# Editing a nanobody against an Acidithiobacillus SCP2 domain protein

The starting design is a nanobody (VHH) of 124 residues, and its target is an SCP2 sterol-binding domain-containing protein from Acidithiobacillus. Nothing here is measured experimentally: structures and binding effects alike are computational predictions.

Target sequence: MERFLSIPWMEAYAAHCSADEALAAALKGFNASIEYGWLDTDYPNVYLTLVNGLPHGVTETLPKKAQLRVHASRETWMRIHQRELSGKKAFLTQQLQFRGSMLTLLKYMDPFNATFRRMGDIPANF

Starting design: QVQLQESGGGLVQAGGSLRLSCAASGRTSSLFAMGWFRQAPGKEREFVATVTSRSGYTVYADFVKGRFTLSRDNAKNMVYLQMNSLKPEDTAVYYCGAKGEGLVLVRVGFVDYWGQGTQVTVSS

Computed backbone of the complex, before any changes:
Amino acid sequence: MERFLSIPWMEAYAAHCSADEALAAALKGFNASIEYGWLDTDYPNVYLTLVNGLPHGVTETLPKKAQLRVHASRETWMRIHQRELSGKKAFLTQQLQFRGSMLTLLKYMDPFNATFRRMGDIPANF
Amino acid sequence: QVQLQESGGGLVQAGGSLRLSCAASGRTSSLFAMGWFRQAPGKEREFVATVTSRSGYTVYADFVKGRFTLSRDNAKNMVYLQMNSLKPEDTAVYYCGAKGEGLVLVRVGFVDYWGQGTQVTVSS
């Protein structure tokens, strides 16, 4: 069982999501690096790069730019992982802090919310 | 510079079992994932199963869930596909595929290295 948002965890998560053809279709046209991070721990940020909605790479090294950034506390990430709190609700209540294009977030809100829901499919330590 | 060699294919009766093996050689330390694809006559090559190198996470295509088991021996850079309850529609050439750095291996277009394939024929 890997730590949540570690490189191995994120690779399993990306592989899992990429096997979902409906989700991949919903993210078609999305090209960005996403920074996933923590508000209250010293764990490193992890970056997932998507090219046309499909995972291209996972790294802890900052890519040329991380167009979207999502950060939450350990407790908030646990609640999202346990599906006690949706990504959308976490964003609207400011428990998930977002930095980036709001137009992009709104355009892809439904598939992004689905990706947060998929996090619960991959076992994790916190 | 990775080379993949499949083995274990053959002719088997419906309901039977086969175990496919894939050995990776060359610069295998950078491989992100290894897995299996198949191509039936007249059809496009399709994803069967993959395993990630770091977490050992496995992904299966829907049509093989519950019948096939993918395993990996990291020390030997081997992946194995145990195929049980085989059906005539499983008849295909099975290809080992591997992905280098930074991409997941669930799409044919993302495969960096292919084996030559091994024939599996399931008679009714």

Numbering runs sequentially along each chain and follows no antibody scheme. Target residues are labelled as such, and all others belong to the binder.

In CDR1, Phe32 rests against target Glu11. In CDR2, Arg54 forms a salt bridge with that glutamate and leans on target Pro8, Tyr57 covers target Ala12, His16 and Ile122, and Val59 meets target Ala15. CDR3 spans helix and strand: Leu103, Val104 and Phe110 lie along target Leu54, Pro55 and His56 on the strand, while Val106 and Arg107 reach target Ser18 on the helix.

## 1. Position 52

The first design has valine in place of Thr52, a CDR2 residue that only grazes target Glu11 and Ala15. The modelled interface improves, and this becomes the baseline. Valine touches the same residues just as lightly, so contacts do not explain the gain. A methyl group may suit the surroundings better than a hydroxyl.

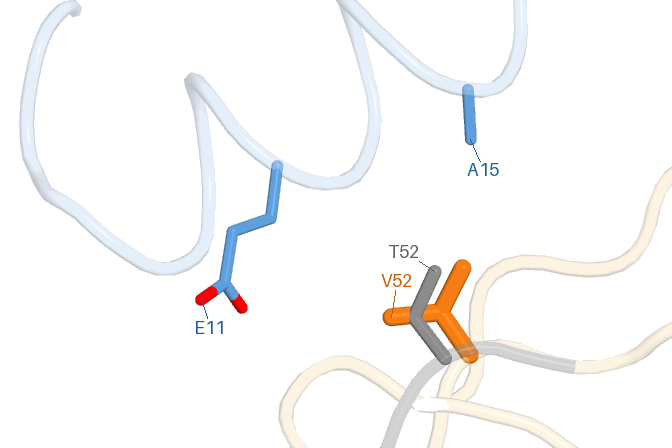
Valine (orange) in place of Thr52 (gray), with target Glu11 and Ala15 in blue. Only one of the repeated predictions is pictured each time, with dashes for its possible hydrogen bonds; a bond that most other predictions lack is treated as absent in the text.

## 2. Positions 55 and 103

This design combines alanine in place of Ser55 with phenylalanine in place of Leu103. The CDR2 serine brushes target Glu2, Pro8 and Ala12, while the CDR3 leucine lies against target Ala14 and Pro55 through Val58. The predicted loss is large, and neither edit is kept. The binder cannot be placed reliably, so there are no new contacts to interpret, and neither edit can be singled out.

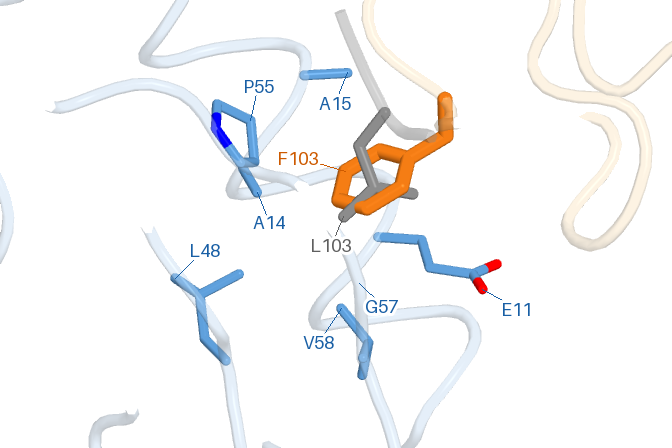
Phenylalanine in place of Leu103, with target residues including Ala14, Pro55, Gly57 and Val58.

## 3. Position 105

CDR3 receives asparagine in place of Leu105, which rests on target Ala15. The design is expected to be a much stronger binder and becomes the baseline.

Asn105 sits against target Ser18 and Pro55, hydrogen bonding to the proline's backbone. Framework Phe47 gains target Ala19 and Val59 gains target Ala15 and His16, while Leu103 loses target Pro55 and Gly57. A compact amide probably suits this junction of helix and strand, where backbone is accessible, though the wider adjustment may also contribute.

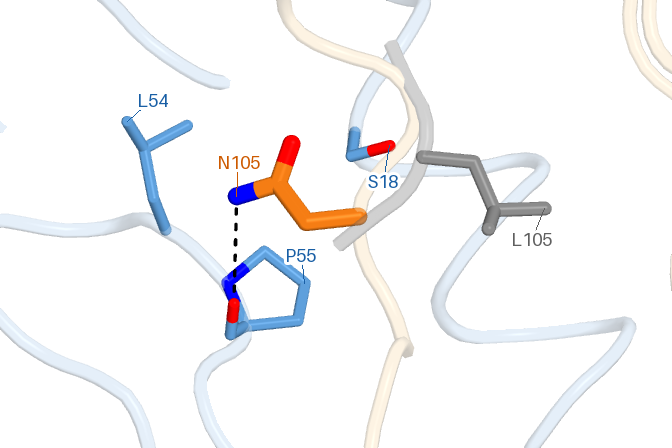
Asparagine in place of Leu105 beside target Ser18, Leu54 and Pro55, with the old binder overlaid on the new pose.

## 4. Position 57

The edit is isoleucine in place of Tyr57, which contacts target Ala12, His16 and Ile122 and hydrogen bonds to the histidine. The design underperforms in silico, so the baseline stands. Ile57 retains only target Ala12, although Ser55 picks up target Pro8. In this pose, the shorter side chain apparently gives up useful reach toward the histidine and target Ile122.

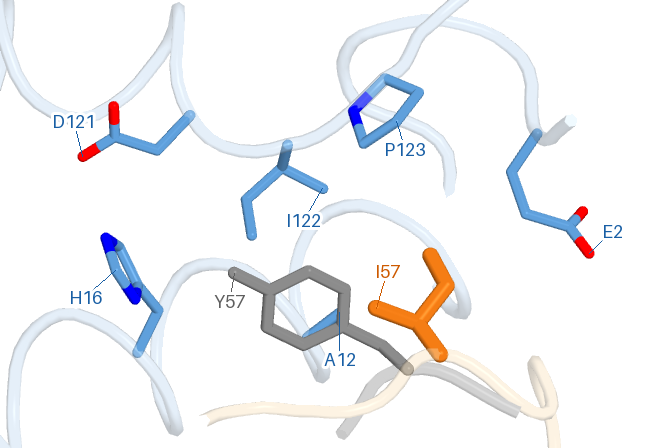
Isoleucine in place of Tyr57, with target residues including Ala12, His16 and Ile122.

## 5. Positions 107 and 111

CDR3 takes asparagine in place of Arg107 and isoleucine in place of Val111. The arginine hydrogen bonds to the backbone of target Ser18, forms a salt bridge with target Glu21 and touches target Leu54. The valine has no lasting target contact. The result is a predicted gain, and both edits enter the baseline.

Asn107 nestles against target Ser18 and Leu54. It hydrogen bonds to target Glu21 and to the serine, the latter bonding involving both chains' backbones. Ile111 still has no steady partner, making the asparagine the likelier contributor, though neither edit is isolated. Elsewhere, Phe32 gains target Ala15, Val52 gains target Ala12 and Ser55 gains target Pro8, while Tyr57 releases target His16 and Val59 releases target Ala15.

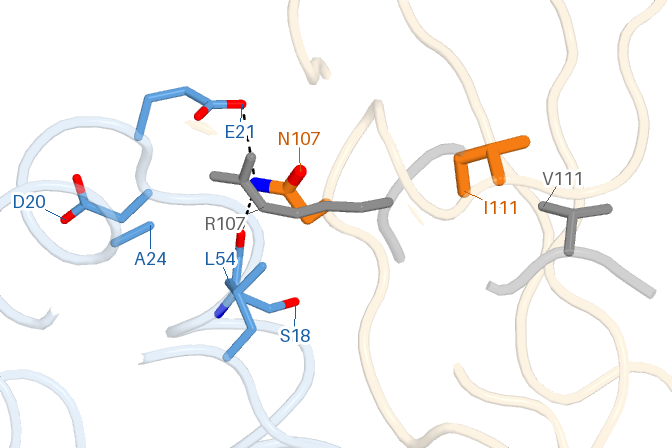
Asparagine in place of Arg107 and isoleucine in place of Val111, with target residues including Ser18, Glu21 and Leu54.

## 6. Position 105

Next comes histidine in place of Asn105, which touches target Ser18 and bonds to the backbone of target Pro55. The modelled interface deteriorates sharply, and asparagine stays. His105 lies against target Leu54 and Pro55 but loses both the serine contact and the hydrogen bond. Polarity alone seems insufficient, and the ring is probably too bulky to sit as the amide does.

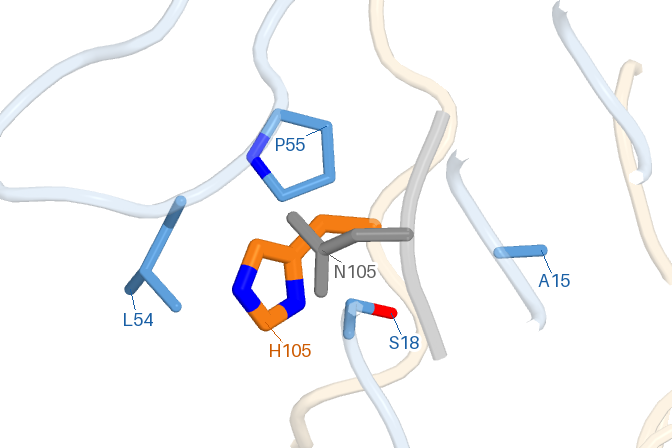
Histidine in place of Asn105, with target Ala15, Ser18, Leu54 and Pro55.

## 7. Position 102

This design carries asparagine in place of Gly102, a CDR3 residue that skims target His56. Predicted binding is essentially unchanged, and the baseline keeps glycine. Asn102 makes the same glancing contact, suggesting there is room for a side chain but little for it to engage.

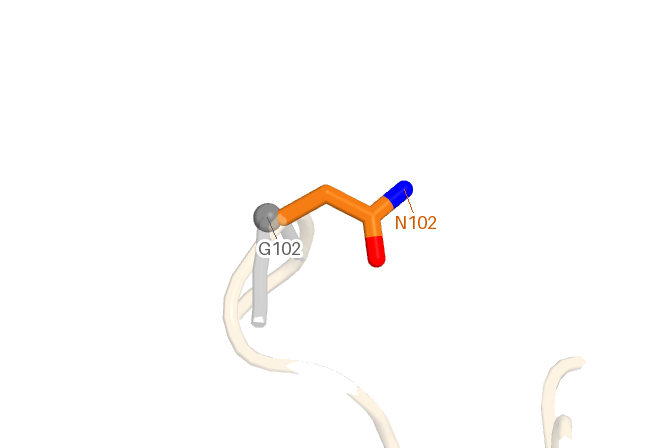
Asparagine in place of Gly102, with no target residue near enough to be drawn.

## 8. Position 110

The edit is leucine in place of Phe110, whose ring rests on target Leu54. A large predicted loss follows, and the edit is dropped. Leu110 holds no steady target contact, and the pose shifts, separating Phe47 from target Ala19 and Val52 from target Ala12. Although hydrophobic, leucine probably lacks the reach and broad face needed here.

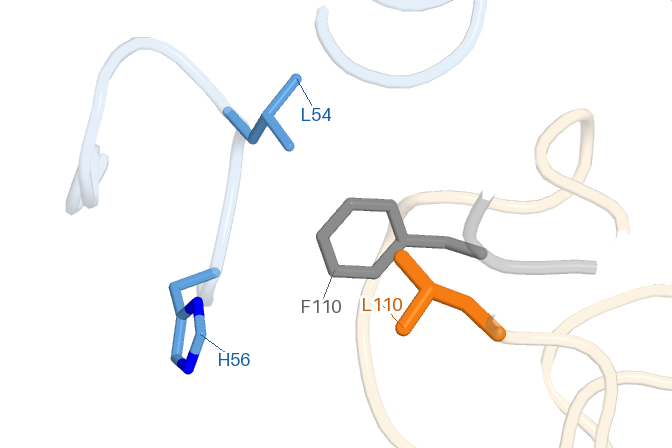
Leucine in place of Phe110, with target Leu54 and His56.

## 9. Position 103

CDR3 now has serine in place of Leu103, which in this baseline leans on target His56. The design performs about equally in silico and is not adopted. Ser103 only brushes target Pro55 and His56. Val104 trades target Gly57 for target Ala14, and Asn105 loses its contact with target Ser18 and its bond to target Pro55. Neither the leucine nor that hydrogen bond appears indispensable.

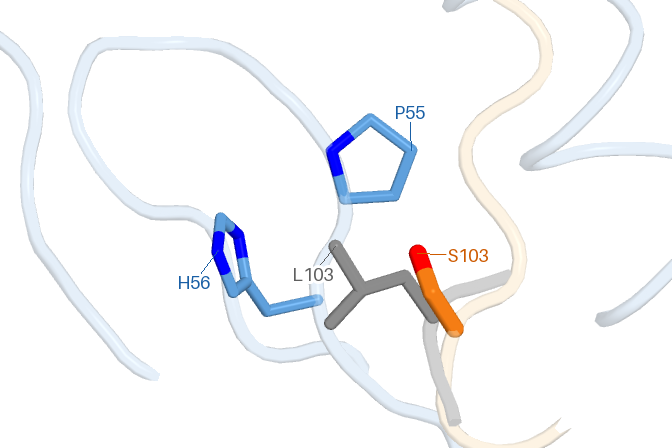
Serine in place of Leu103, with target Pro55 and His56.

## 10. Position 104

Here the edit is threonine in place of Val104, which sits against target Pro55, Gly57 and Val58. The modelled interface holds level, and valine stays. Thr104 keeps target Gly57 and Val58 and adds a hydrogen bond to the glycine's backbone. Its similar branched shape probably preserves the fit, while the bond may merely repay the cost of removing water from the hydroxyl.

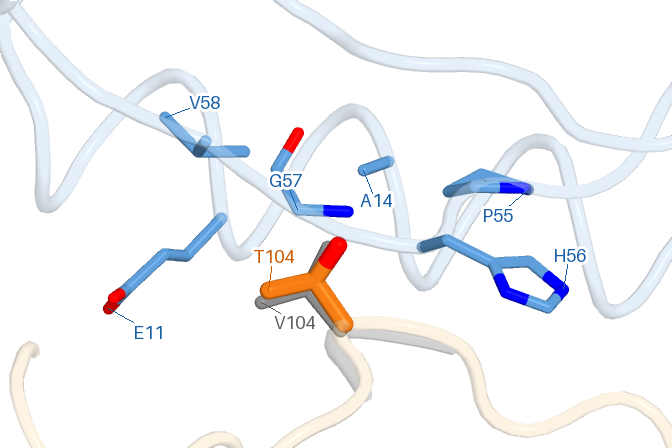
Threonine in place of Val104, with target residues including Pro55, Gly57 and Val58.

## 11. Position 104

This design puts tyrosine in place of Val104, at the same patch of target Pro55, Gly57 and Val58. It is expected to be a much weaker binder and is set aside. Tyr104 loses the close fit against the strand and only grazes target Ala14, Ala15 and Pro55. Since threonine is tolerated, size is a likelier problem than the hydroxyl.

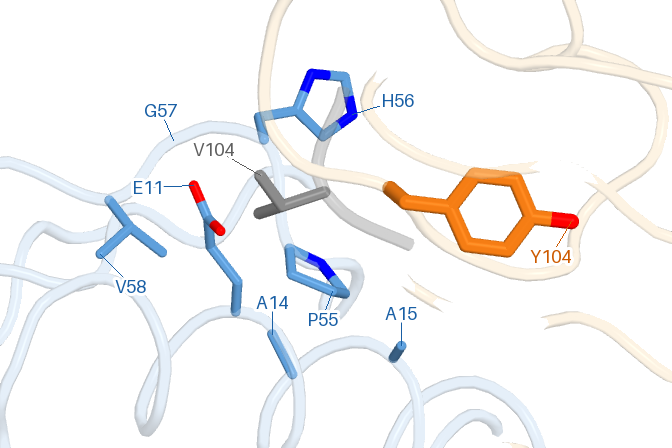
Tyrosine in place of Val104, with target residues including Ala14, Ala15, Pro55, Gly57 and Val58.

## 12. Position 32

CDR1 receives arginine in place of Phe32, which covers target Glu11 and Ala15. The outcome is a predicted loss, leaving the baseline unchanged. Despite the nearby glutamate, Arg32 finds no stable partner, and Arg54 loses its packing against target Pro8 and Glu11. A flat, nonpolar ring seems to suit this helix surface better than another flexible positive side chain.

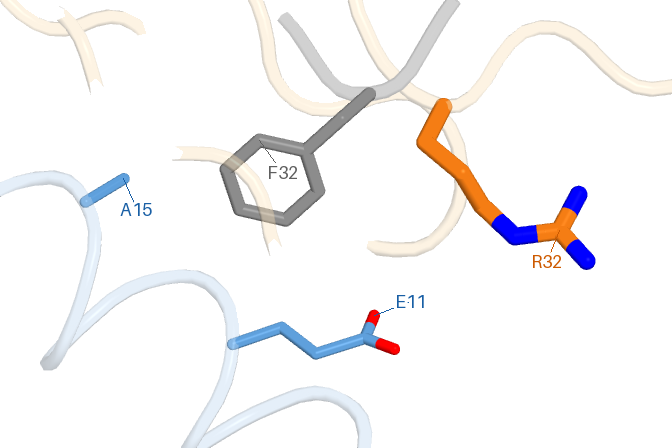
Arginine in place of Phe32, with target Glu11 and Ala15.

## 13. Positions 54 and 106

The edits are leucine in place of Arg54 and isoleucine in place of Val106. The arginine contacts target Pro8 and Glu11, forming a salt bridge with the latter. The valine touches target Ala15 and bonds through its backbone to target Ser18. The design underperforms heavily in silico, and both edits are discarded.

Ile106 preserves the valine's contacts, whereas Leu54 keeps only target Pro8. The missing salt bridge is the likelier cause, but extra bulk at position 106 cannot be excluded.

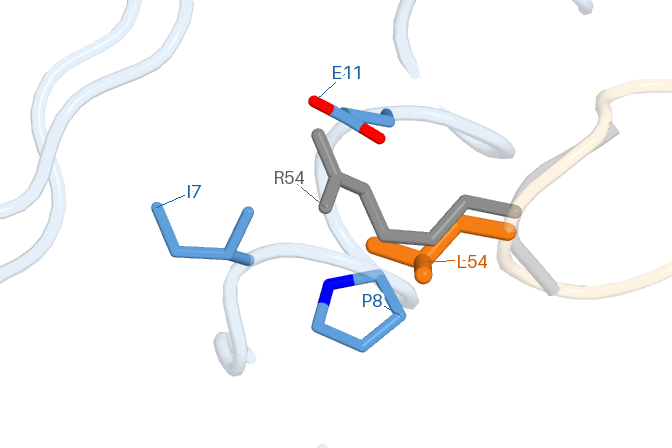
Leucine in place of Arg54, with target Ile7, Pro8 and Glu11.

## 14. Position 52

This design has glycine in place of Val52, which now rests on target Ala12. The modelled interface deteriorates greatly, so valine remains. Gly52 has no lasting contact and the binder shifts, with Phe32 leaving target Glu11 and Ala15 and Phe47 leaving target Ala19. Removing the side chain probably leaves a gap and loosens CDR2.

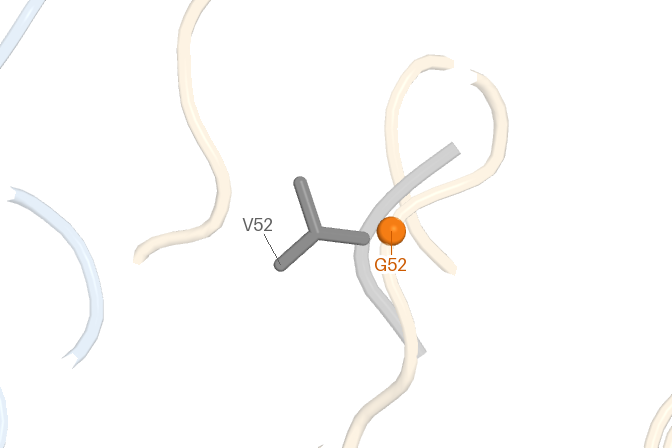
Glycine in place of Val52, with the old binder overlaid on the new pose and no target residue close enough to draw.

## 15. Position 58

CDR2 takes proline in place of Thr58, which makes no consistent contact with the target. There is no clear predicted gain or loss, and the edit is not carried forward. Pro58 is likewise unengaged, and the loop apparently tolerates its more restricted backbone.

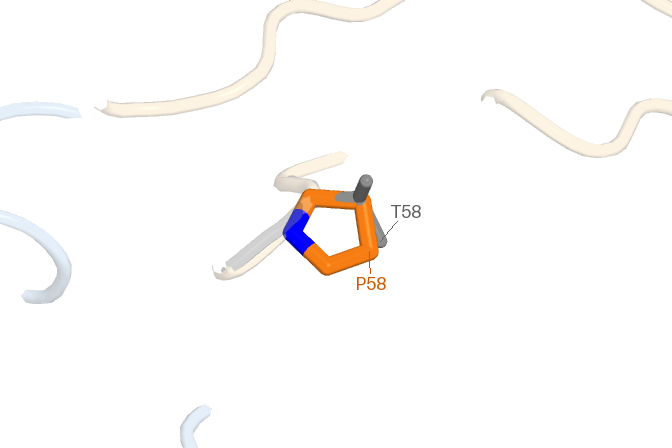
Proline in place of Thr58, with no target residue within drawing range.

## 16. Position 110

The edit is alanine in place of Phe110, the ring lying on target Leu54. This design is expected to be a far weaker binder, and phenylalanine is retained. Ala110 makes no steady contact, and the only other change is that Val104 gains target Ala14. Together with design 8, this suggests that the ring's own packing matters.

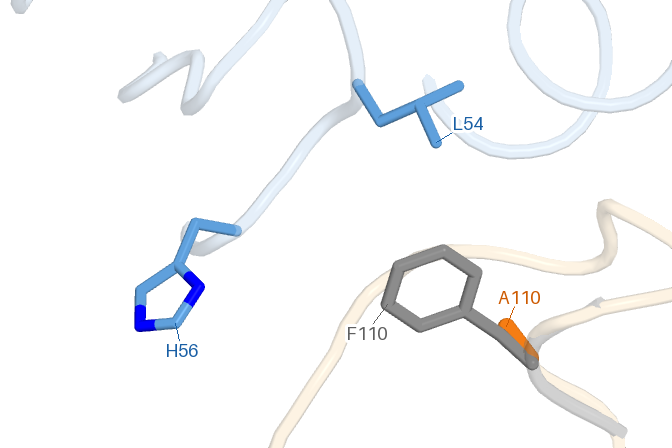
Alanine in place of Phe110, with target Leu54 and His56.

## 17. Position 55

Alanine in place of Ser55 now appears alone, on a baseline where the serine contacts target Pro8. The design underperforms in silico and is not kept. Ala55 only skims target Glu2 and Pro8, and Arg54 also slips off the proline. The hydroxyl may help shape this turn. The larger loss in design 2 could reflect an added cost from Phe103, although the baselines differ.

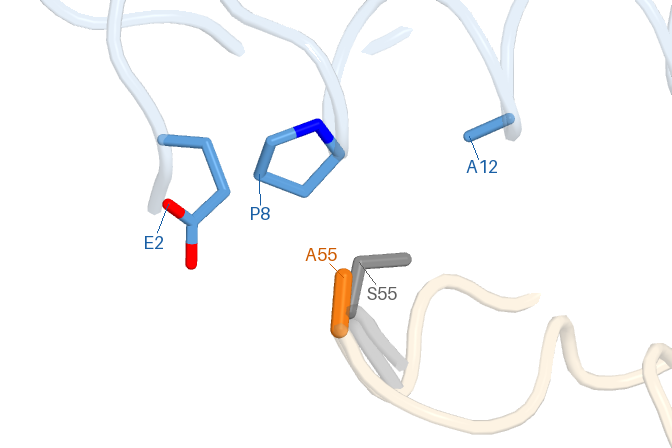
Alanine in place of Ser55, with target Glu2, Pro8 and Ala12.

## 18. Position 57

The edit is again isoleucine in place of Tyr57. In this baseline, the tyrosine contacts target Glu2, Ala12, Ile122 and Pro123, hydrogen bonding to the backbones of the glutamate and proline. The design outperforms the baseline in silico and replaces it.

Ile57 gives up those bonds but holds target Ala12 and Ile122, while Ser55 moves from target Pro8 to target Glu2. In design 4, the same edit sacrifices target His16 and Ile122. Here the tyrosine has already left the histidine, and isoleucine reaches both nonpolar partners, which probably explains the reversal.

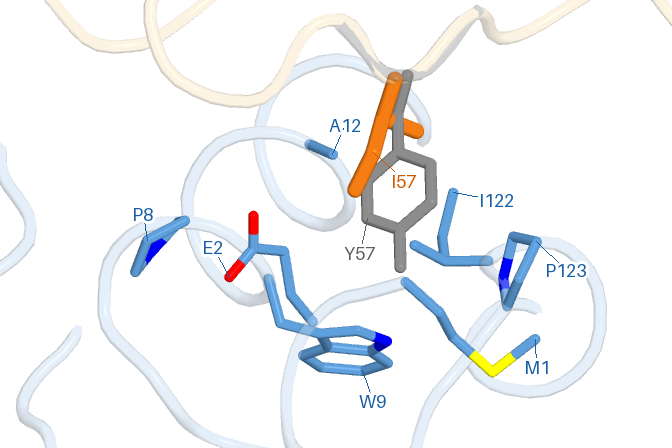
Isoleucine in place of Tyr57, with target residues including Glu2, Ala12, Ile122 and Pro123.

## The resulting design

Design 18 is the best overall. Its interface is confidently modelled, and it is expected to be a much stronger binder than the start. It carries valine in place of Thr52, isoleucine in place of Tyr57, asparagine in place of both Leu105 and Arg107, and isoleucine in place of Val111.

Final sequence: QVQLQESGGGLVQAGGSLRLSCAASGRTSSLFAMGWFRQAPGKEREFVATVVSRSGITVYADFVKGRFTLSRDNAKNMVYLQMNSLKPEDTAVYYCGAKGEGLVNVNVGFIDYWGQGTQVTVSS

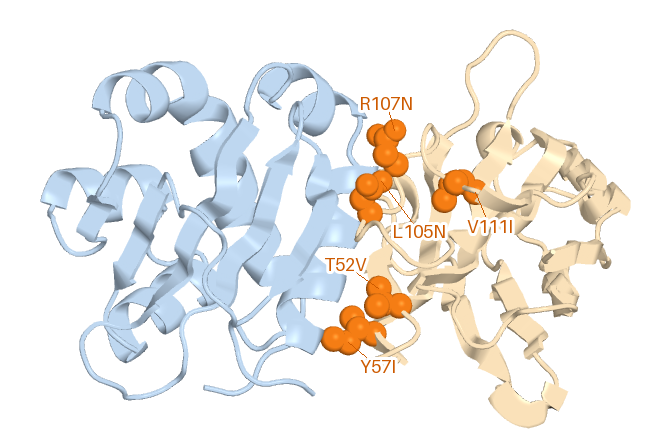
The whole final complex, with the target pale blue, the binder pale orange and side chains that differ from the start as orange spheres.

## What this target wants

Along the target helix from Pro8 to Ala19, the predictions favor mostly nonpolar cover: an aromatic ring at binder position 32, valine at 52 and, when the pose lets it also reach target Ile122, isoleucine at 57. They favor keeping Ser55 and probably Arg54, with its salt bridge to target Glu11. Framework Phe47 meets target Ala19, and Asp62 pairs with target Arg118 near the like-charged target Asp121, but neither position is tested.

In CDR3, the predictions favor a small branched residue at 104 against target Gly57 and Val58, and phenylalanine at 110 against target Leu54. Around target Ser18, they favor compact amides at 105 and, on evidence from a paired edit, 107. Binder positions 58, 102 and 103 tolerate the single edits tried.

The models disfavor bulky rings at 104 or 105, smaller side chains at 110, glycine at 52 and arginine at 32. As position 57 shows, a predicted preference can reverse once edits elsewhere change how the binder sits.